# Changing an antibody Fv against an Actinomycetota ATP-binding protein

The target is an ATP-binding protein from Actinomycetota.

Target sequence: MTHSHIAFSRSITVQPDTSQLYEVRRFVESVAADATLDSERTFDLMVAVSEACANAVEHSGSPGLPVKVKAACRGGRLVIQICDYGGFRLPSTANGFQRDHRGLGLPLMVALMDEVRIAKLSGGGTKVTLSVKLPAPALC

Starting Fv, numbered sequentially along each chain: VH: QVQLQQPGAEVVKPGASVRLSCKASGYTFTKYFINWVKQRPGQGLEWIGNILPLIGATNHNEKFKSKATLTADTSSSTAYMQLSSLTSDDSAVYYCARNELLDYSFDYWGQGTTLTVSS VL: DVQMTQSPASLSVSVGETVTITCRASENIYYSLAWYQQKQGKSPQLLVYAASQLAAGVPSRFSGSGSGTQYSLKINSLQSEDFGSYYCQHYYNNQFTFGSGTKLEIK

Folding the sequences together gives this model.
């Protein structure tokens, strides 16, 4: 079967709690395997997505709205988007990010990824976009 | 092979400072925390703090915040802990140990440096 | 800060016996606990992570269990090489906390 040459798009929707980080990491591992990302970069991506999801969970409104994680493989990159519809904030010293794992958030994401973008959604949420380059020749 | 190499012993005088080293090999140094652990003779283990070399972030046990300064040199894959204002209470074995970003257990340890603070 | 209370402080047991060491946390730690073995004069070595997962190369006679505030390390059919000290460890909020330790001596 030669499906590895086709661009793909997949998503998962999770409840905004930290127990869902395991499911998100399994999702990322699965899409990285399909994109033939090497194991070291796959781990980097899992770390960065975990940071982004933890931020989304921490800053979700009440009631906590679902967090959507989208993955797309195209243009020689694997792209992960983390969308939340609450009041996502960038890490700050006042929120304790420097006192726990999530305090590493944005600096760690920037250090591990080939690209990081943060945008506000028109409905009042936040989209974090993380991308990694695929090894040449890219499957998508 | 993952290795964390530490000098075996250091002898210093009270009131001085010392810089202990932990040289890493066999893995990507910048992407793992290096933790420092104190063990006085016949006593248990006490976590001092850690550093993530990739971004220079440090965390300390509050007890050691003014005693220990943690740094890393990525070009030599070496983590450092400087202990200041040494007293006899600082005489101990000091271990370095690593953990992954998503796994908080210490999977590899150095052999430890025995620090003796003696008049 | 989470405090870890480990019991017993010491045990004197014979080869072939089964040993259980307990670690209690001052609050729920959600399986974020590891166990280490330290033989006399050596550095600690990881035995169990995530409360119940054996580290690579660890004999199956070791097992970890527990939930909430209470966790245990069990050693079935104790061998002479198992004597030494055992420590639990918890991670929370960029802090690591070791239990007080259990010294396992051969009777």
């Amino acid at each position: 079967m030669t499906h590895s040459h086709i661009a793909f798009s997949r998503s998962i929707t999770v409840q905004p709690d930290t127990s869902q980080l395991y499911e998100v990491r399994r999702f990322v591992e699965s899409v990285a395997a399909d994109a033939t990302l090497d194991s070291e970069r796959t781990f980097d991506l899992m770390v960065a997505v975990s940071e982004a999801c933890a931020n989304a969970v921490e800053h979700s409104g009440s009631p906590g709205l679902p967090v959507k994680v989208k993955a797309a493989c195209r243009g020689g990159r694997l792209v992960i988007q983390i969308c939340d519809y609450g009041g996502f904030r960038l890490p700050s010293t006042a929120n304790g990010f420097q006192r726990d794992h999530r305090g590493l958030g944005l600096p760690l994401m920037v250090a591990l990824m080939d690209e990081v973008r943060i945008a506000k959604l028109s409905g009042g949420g936040t989209k974090v976009t993380l991308s990694v380059k695929l090894p040449a020749p890219a499957l998508c | 092979q993952v290795q964390l190499q530490q000098p075996g012993a250091e002898v210093v005088k009270p009131g001085a400072s010392v810089r202990l080293s932990c040289k890493a090999s066999g893995y990507t140094f910048t992407k793992y925390f290096i933790n420092w652990v104190k063990q006085r003779p016949g006593q248990g283990l006490e976590w001092i703090g850690n550093i993530l070399p990739l971004i220079g972030a440090t965390n300390h046990n509050e007890k050691f915040k003014s005693k220990a300064t943690l740094t890393a040199d990525t070009s030599s894959s070496t983590a450092y802990m400087q202990l200041s204002s040494l007293t006899s209470d600082d005489s101990a074995v000091y271990y370095c140990a690593r953990n992954e970003l998503l796994d908080y257990s210490f999977d590899y340890w150095g052999q430890g440096t025995t620090l003796t603070v003696s008049s | 800060d989470v405090q870890m209370t480990q019991s017993p402080a010491s045990l004197s047991v014979s080869v072939g016996e089964t040993v259980t060491i307990t670690c209690r946390a001052s609050e729920n730690i959600y399986y974020s606990l590891a166990w280490y073995q330290q033989k006399q004069g050596k550095s600690p070595q990881l035995l169990v992570y995530a409360a119940s997962q054996l580290a690579a190369g660890v004999p199956s006679r070791f097992s970890g269990s527990g939930s909430g505030t209470q966790y245990s390390l069990k050693i079935n059919s104790l061998q002479s090489e198992d004597f030494g000290s055992y420590y639990c460890q918890h991670y929370y909020n960029n802090q690591f906390t070791f239990g007080s330790g259990t010294k396992l001596e051969i009777k």

All structures and binding changes here were computed, and none was checked by experiment.

## Round 1

VH Lys31→Arg / VH Leu52→Ile / VH Leu54→Arg / VL Tyr91→Leu was predicted to diminish binding sharply, and no reliable pose emerged. In CDR-H1, Lys31 had formed salt bridges with target Glu40 and Asp44, while CDR-H2 Leu54 lay against target Ala111 and Leu112. The other replaced residues only grazed the target. Arginine preserved the charge at VH 31 but brought charge to a nonpolar patch at VH 54, a plausible though unisolated cause.

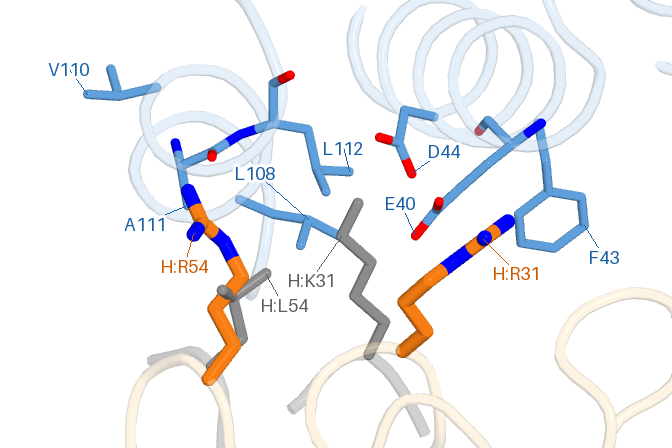
VH Leu54→Arg and Lys31→Arg overlaid on the earlier pose near target Glu40, Asp44, Ala111 and Leu112, with old side chains gray, new ones orange and target residues blue. Dashes in these pictures mark polar contacts in a single prediction; the text goes by what most predictions agree on, which may be fewer bonds.

## Round 2

Predicted binding fell steeply with VH Leu54→Val / VH Leu101→Asn, which could not be placed with confidence. CDR-H3 Leu101 had rested on target Phe43 and Val47, where a polar amide would be a poor substitute. The shorter valine may also have fallen short of target Ala111 and Leu112.

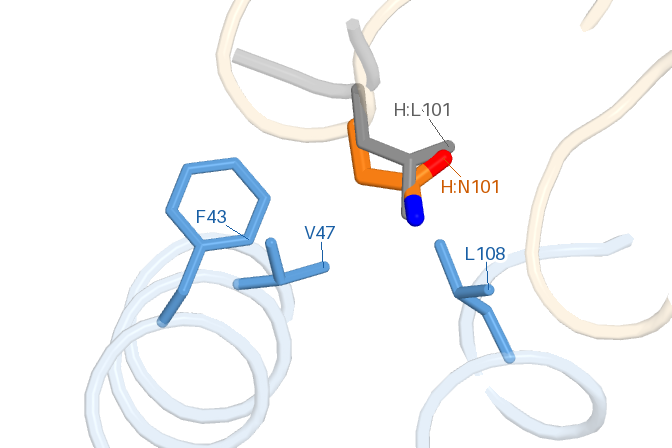
VH Leu101→Asn with target Phe43, Val47 and Leu108.

## Round 3

VH Asn59→Thr / VH Leu102→Tyr was predicted to diminish binding greatly and left the pose uncertain. CDR-H2 Asn59 had no stable contact, but CDR-H3 Leu102 had nestled among target Arg25, Phe43, Met46 and Val47. A rigid tyrosine ring may have fitted this largely hydrophobic helical surface badly.

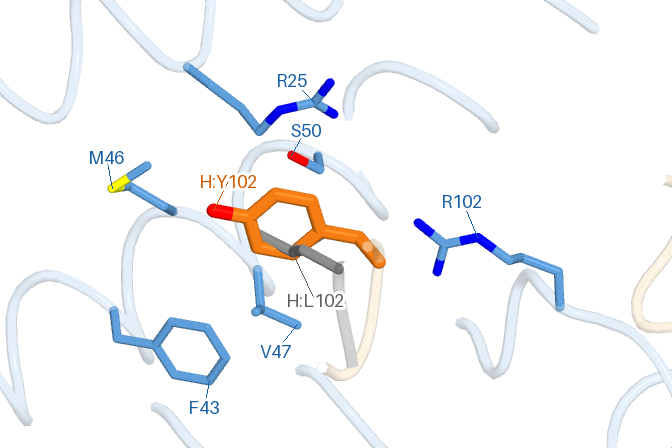
VH Leu102→Tyr with target Arg25, Phe43, Met46 and Val47.

## Round 4

A large predicted loss of binding followed VH Leu102→Ala / VL Tyr91→Glu, again without a dependable pose. Alanine's methyl group could hardly fill the space that leucine had occupied. CDR-L3 Tyr91 had only brushed target His101, although its new charge could have contributed.

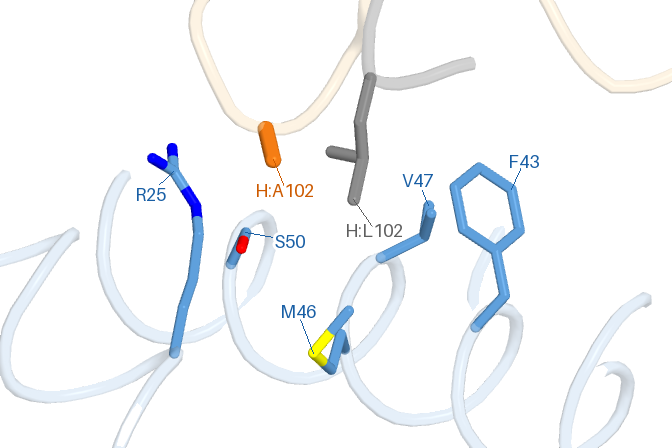
VH Leu102→Ala with target Arg25, Phe43, Met46 and Val47.

## Round 5

VH Leu101→Asp / VH Tyr104→Val was predicted to diminish binding severely, and no convincing complex formed. Burying a carboxylate against target Phe43 and Val47 would cost hydration, echoing the concern with asparagine. CDR-H3 Tyr104, marginally in contact with target His101, lost its ring too, so the cause remained ambiguous.

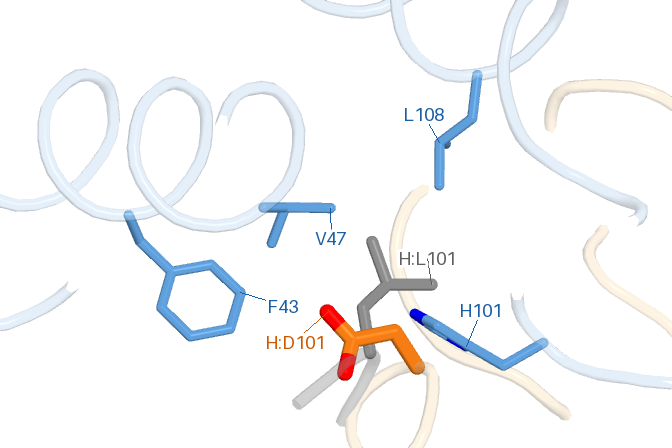
VH Leu101→Asp overlaid on the earlier pose beside target Phe43, Val47, His101 and Leu108.

## Round 6

With VH Thr28→Val / VH Phe33→Trp, predicted binding dropped markedly and the pose became unreliable. Both lie in CDR-H1, where Phe33 had leaned on target loop residue Leu104 and Thr28 had skimmed target Glu40. The larger indole may have crowded that leucine, while valine removed a hydroxyl near an acid.

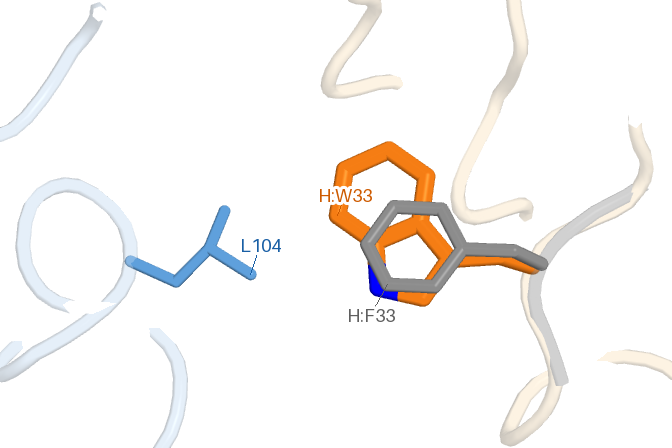
VH Phe33→Trp overlaid on the earlier pose beside target Leu104.

## Round 7

VH Gly56→Asp / VL Asn93→Ser was predicted to boost binding and became the running best. In CDR-L3, Asn93 had only grazed target Arg99 and Asp100, whereas serine hydrogen-bonded to the Arg99 backbone. VH Tyr104 also gained packing and a hydrogen bond with target Arg102. CDR-H2 position 56 made no lasting contact either way. A closer fit to the target loop may explain the gain.

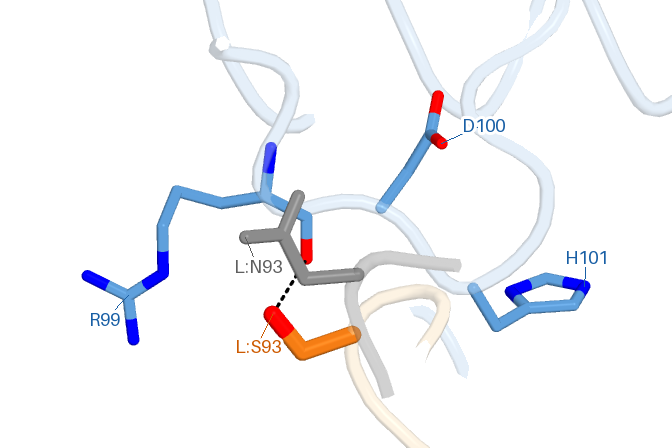
VL Asn93→Ser near target Arg99, Asp100 and His101, with the old binder overlaid on the new pose.

## Round 8

VH Leu54→Ile / VH Tyr104→His left predicted binding essentially unchanged and was not kept. Isoleucine held on to target Ala111 but lost Leu112, and histidine gave up the tyrosine's interactions with target Arg102. Those lost contacts therefore seemed dispensable here.

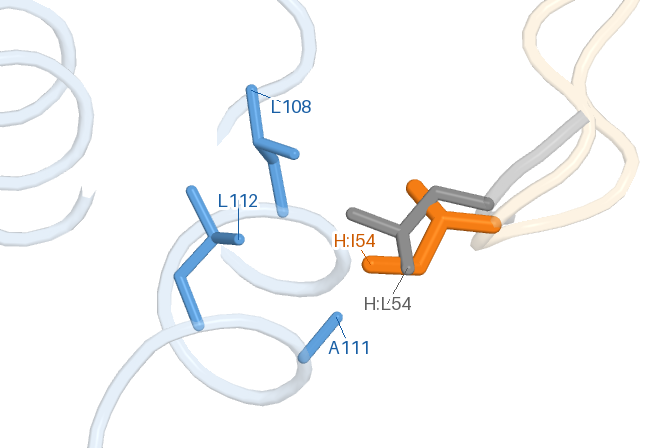
VH Leu54→Ile with target Leu108, Ala111 and Leu112.

## Round 9

VH Ala57→Asn / VL Phe96→Trp was predicted to boost binding, and the running best took on both changes. CDR-H2 Ala57 had scarcely reached target Leu104, but the longer asparagine settled against it. Neither aromatic residue at CDR-L3 position 96 engaged the target steadily, and VH Tyr104 lost its hydrogen bond to target Arg102. Better coverage of target Leu104 may have helped, though tryptophan could have acted indirectly.

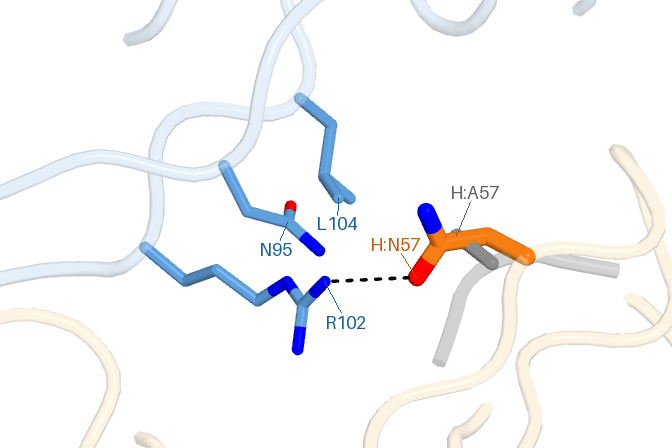
VH Ala57→Asn with target Asn95, Arg102 and Leu104.

## Round 10

VH Asn59→Arg / VH Tyr104→Val was predicted to diminish binding substantially, with no trustworthy pose. VH Asn59 had lacked a steady partner, and VH Tyr104 now just brushed target Glu51, so lost contacts explained little. Arginine might have clashed with the target's basic loop, or valine might have supported CDR-H3 less well than a ring.

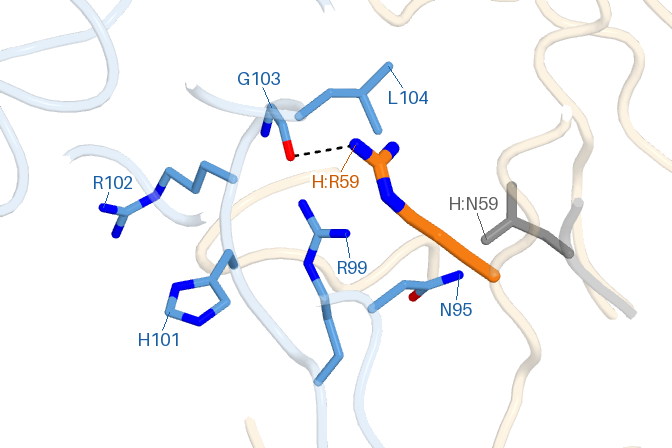
VH Asn59→Arg with target Arg99, His101, Arg102 and Leu104.

## Round 11

Predicted binding was much weaker with VH Asn50→Tyr / VL Ser93→Leu. At CDR-H2 position 50, tyrosine grazed target Arg102, where asparagine had made no stable contact. VL Ser93 by now only skimmed target Gln98, while leucine pressed against target Arg99. These added contacts did not explain the loss, though extra bulk may have suited the polar loop poorly.

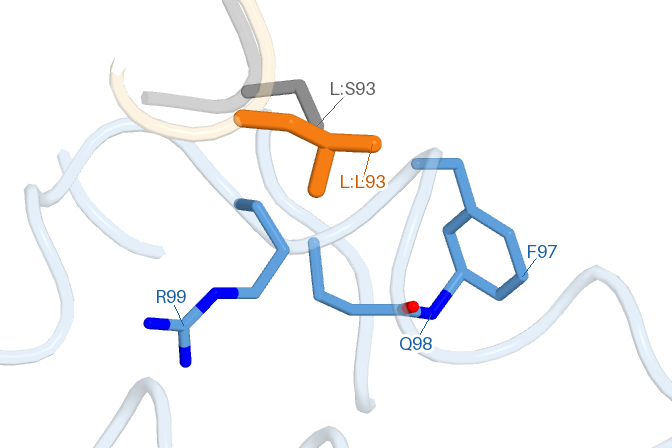
VL Ser93→Leu with target Phe97, Gln98 and Arg99.

## Round 12

VH Leu102→Val / VL Tyr92→Arg was predicted to diminish binding strongly. Valine retained target Arg25, Met46 and Val47 and gained a backbone hydrogen bond to target Arg102, but lost Phe43. In CDR-L3, arginine replaced glancing contacts with packing on target Asp100 and a hydrogen bond to its backbone. Together with the tyrosine and alanine variants, this suggested that leucine's shape mattered at VH 102, although none changed that position alone.

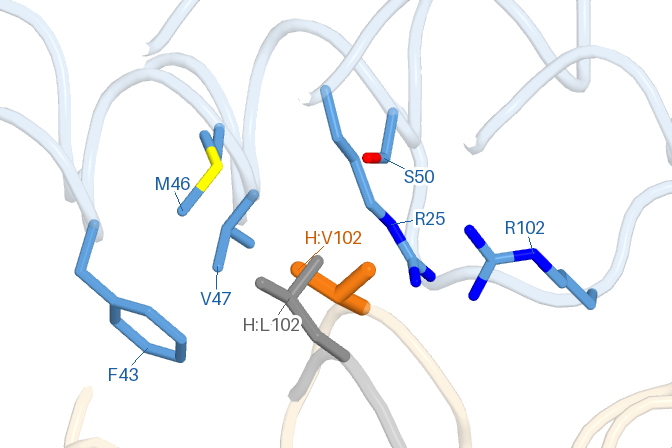
VH Leu102→Val with target Arg25, Phe43, Met46, Val47 and Arg102.

## Round 13

VH Glu100→Asp / VL Tyr30→Asp / VL Tyr92→Phe / VL Gln95→Glu was predicted to boost binding and became the running best. The pose shifted, and CDR-L1 Asp30 accepted a hydrogen bond from target Thr18, where tyrosine had had no steady contact. CDR-H3 Asp100 lay against target Phe43 as glutamate had. VL Phe92 lost the tyrosine's faint contacts with target Arg99 and Asp100, and CDR-L3 position 95 stayed unengaged. The new hydrogen bond may have helped, but no change was tested separately.

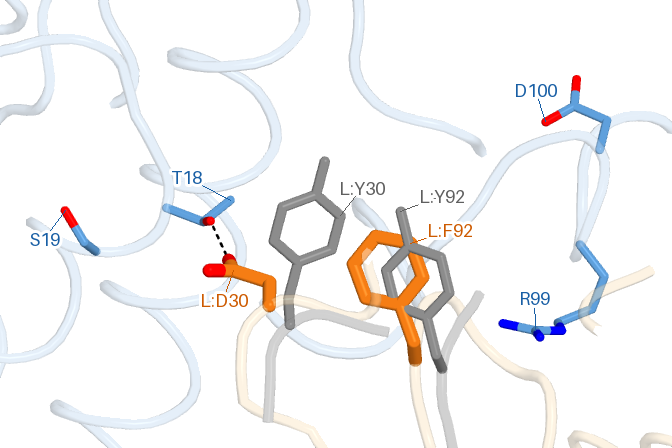
VL Tyr30→Asp and Tyr92→Phe with target Thr18, Ser19, Arg99 and Asp100.

## Round 14

VH Thr58→Ile / VL Ser32→Lys made little difference to predicted binding, so the running best stood. Neither the CDR-H2 nor the CDR-L1 position contacted the target consistently, before or after, which probably explains the tolerance.

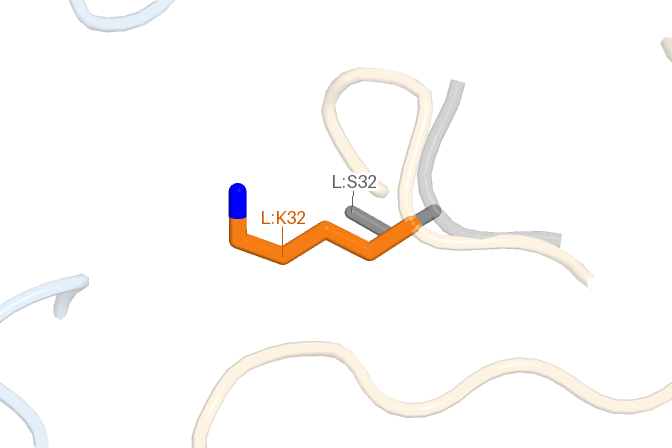
VL Ser32→Lys, with no target residue close enough to draw.

## Round 15

VH Leu52→Phe / VH Ile55→Met was predicted to diminish binding considerably. In CDR-H2, phenylalanine packed against target Leu104 and Leu108, which leucine had only grazed, and methionine kept isoleucine's contacts with target Leu104, Pro107 and Leu108. However, the pose moved and VH Leu54 lost target Leu112. That loss had been tolerated in round 8, so crowding or a poorer overall fit seemed the likelier cause.

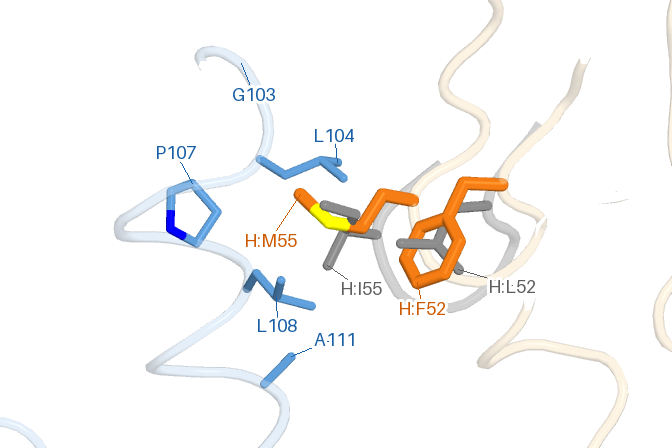
VH Ile55→Met and Leu52→Phe with target Leu104, Pro107, Leu108 and Ala111.

## The best design

The round 13 design, which also carried the changes from rounds 7 and 9, was best overall. It was predicted to bind far better than the starting Fv, with moderate confidence in the modelled interface.

Final sequence: VH: QVQLQQPGAEVVKPGASVRLSCKASGYTFTKYFINWVKQRPGQGLEWIGNILPLIDNTNHNEKFKSKATLTADTSSSTAYMQLSSLTSDDSAVYYCARNDLLDYSFDYWGQGTTLTVSS VL: DVQMTQSPASLSVSVGETVTITCRASENIDYSLAWYQQKQGKSPQLLVYAASQLAAGVPSRFSGSGSGTQYSLKINSLQSEDFGSYYCQHYFSNEWTFGSGTKLEIK

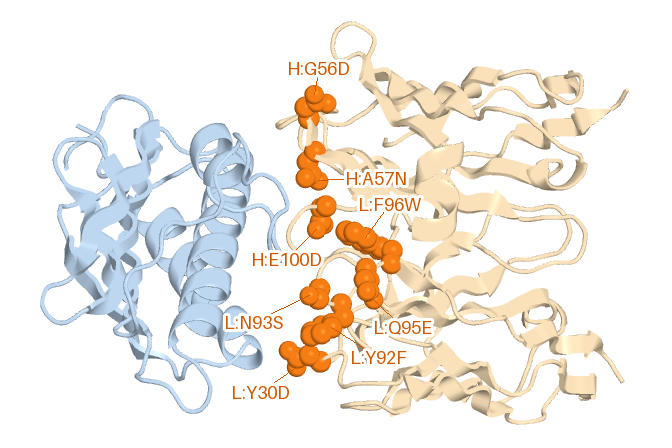
The final complex, with the target pale blue, the binder pale orange and side chains that differ from the start as orange spheres.

## What the predictions favor

The predictions favored preserving the heavy chain's hydrophobic core. In the final model, VH Leu102 sat among target Arg25, Phe43, Met46 and Val47, with a backbone hydrogen bond to Arg25, and VH Leu101 covered target Val47 and Leu108. VH Phe33 and Ile55 met target Leu104, with Ile55 also reaching Pro107 and Leu108. Target Ala111 and Leu112 suited leucine at VH 54, and isoleucine was tolerated.

Around this core, the predictions favored VH Lys31 against acidic target Glu40 and Asp44, the VH Thr28 hydroxyl near target Glu40, and VH Asp100 beside target Phe43. The improving sets of changes included small polar residues such as VH Asn57, VL Ser93 and VL Asp30, the last bonding to target Thr18.

Because changes always came in groups, the cautions are inferences. The predictions argued against polar residues at VH 101, a different size at VH 102, and added bulk at VH 33, 50 or 52. Extra contacts alone did not ensure stronger predicted binding.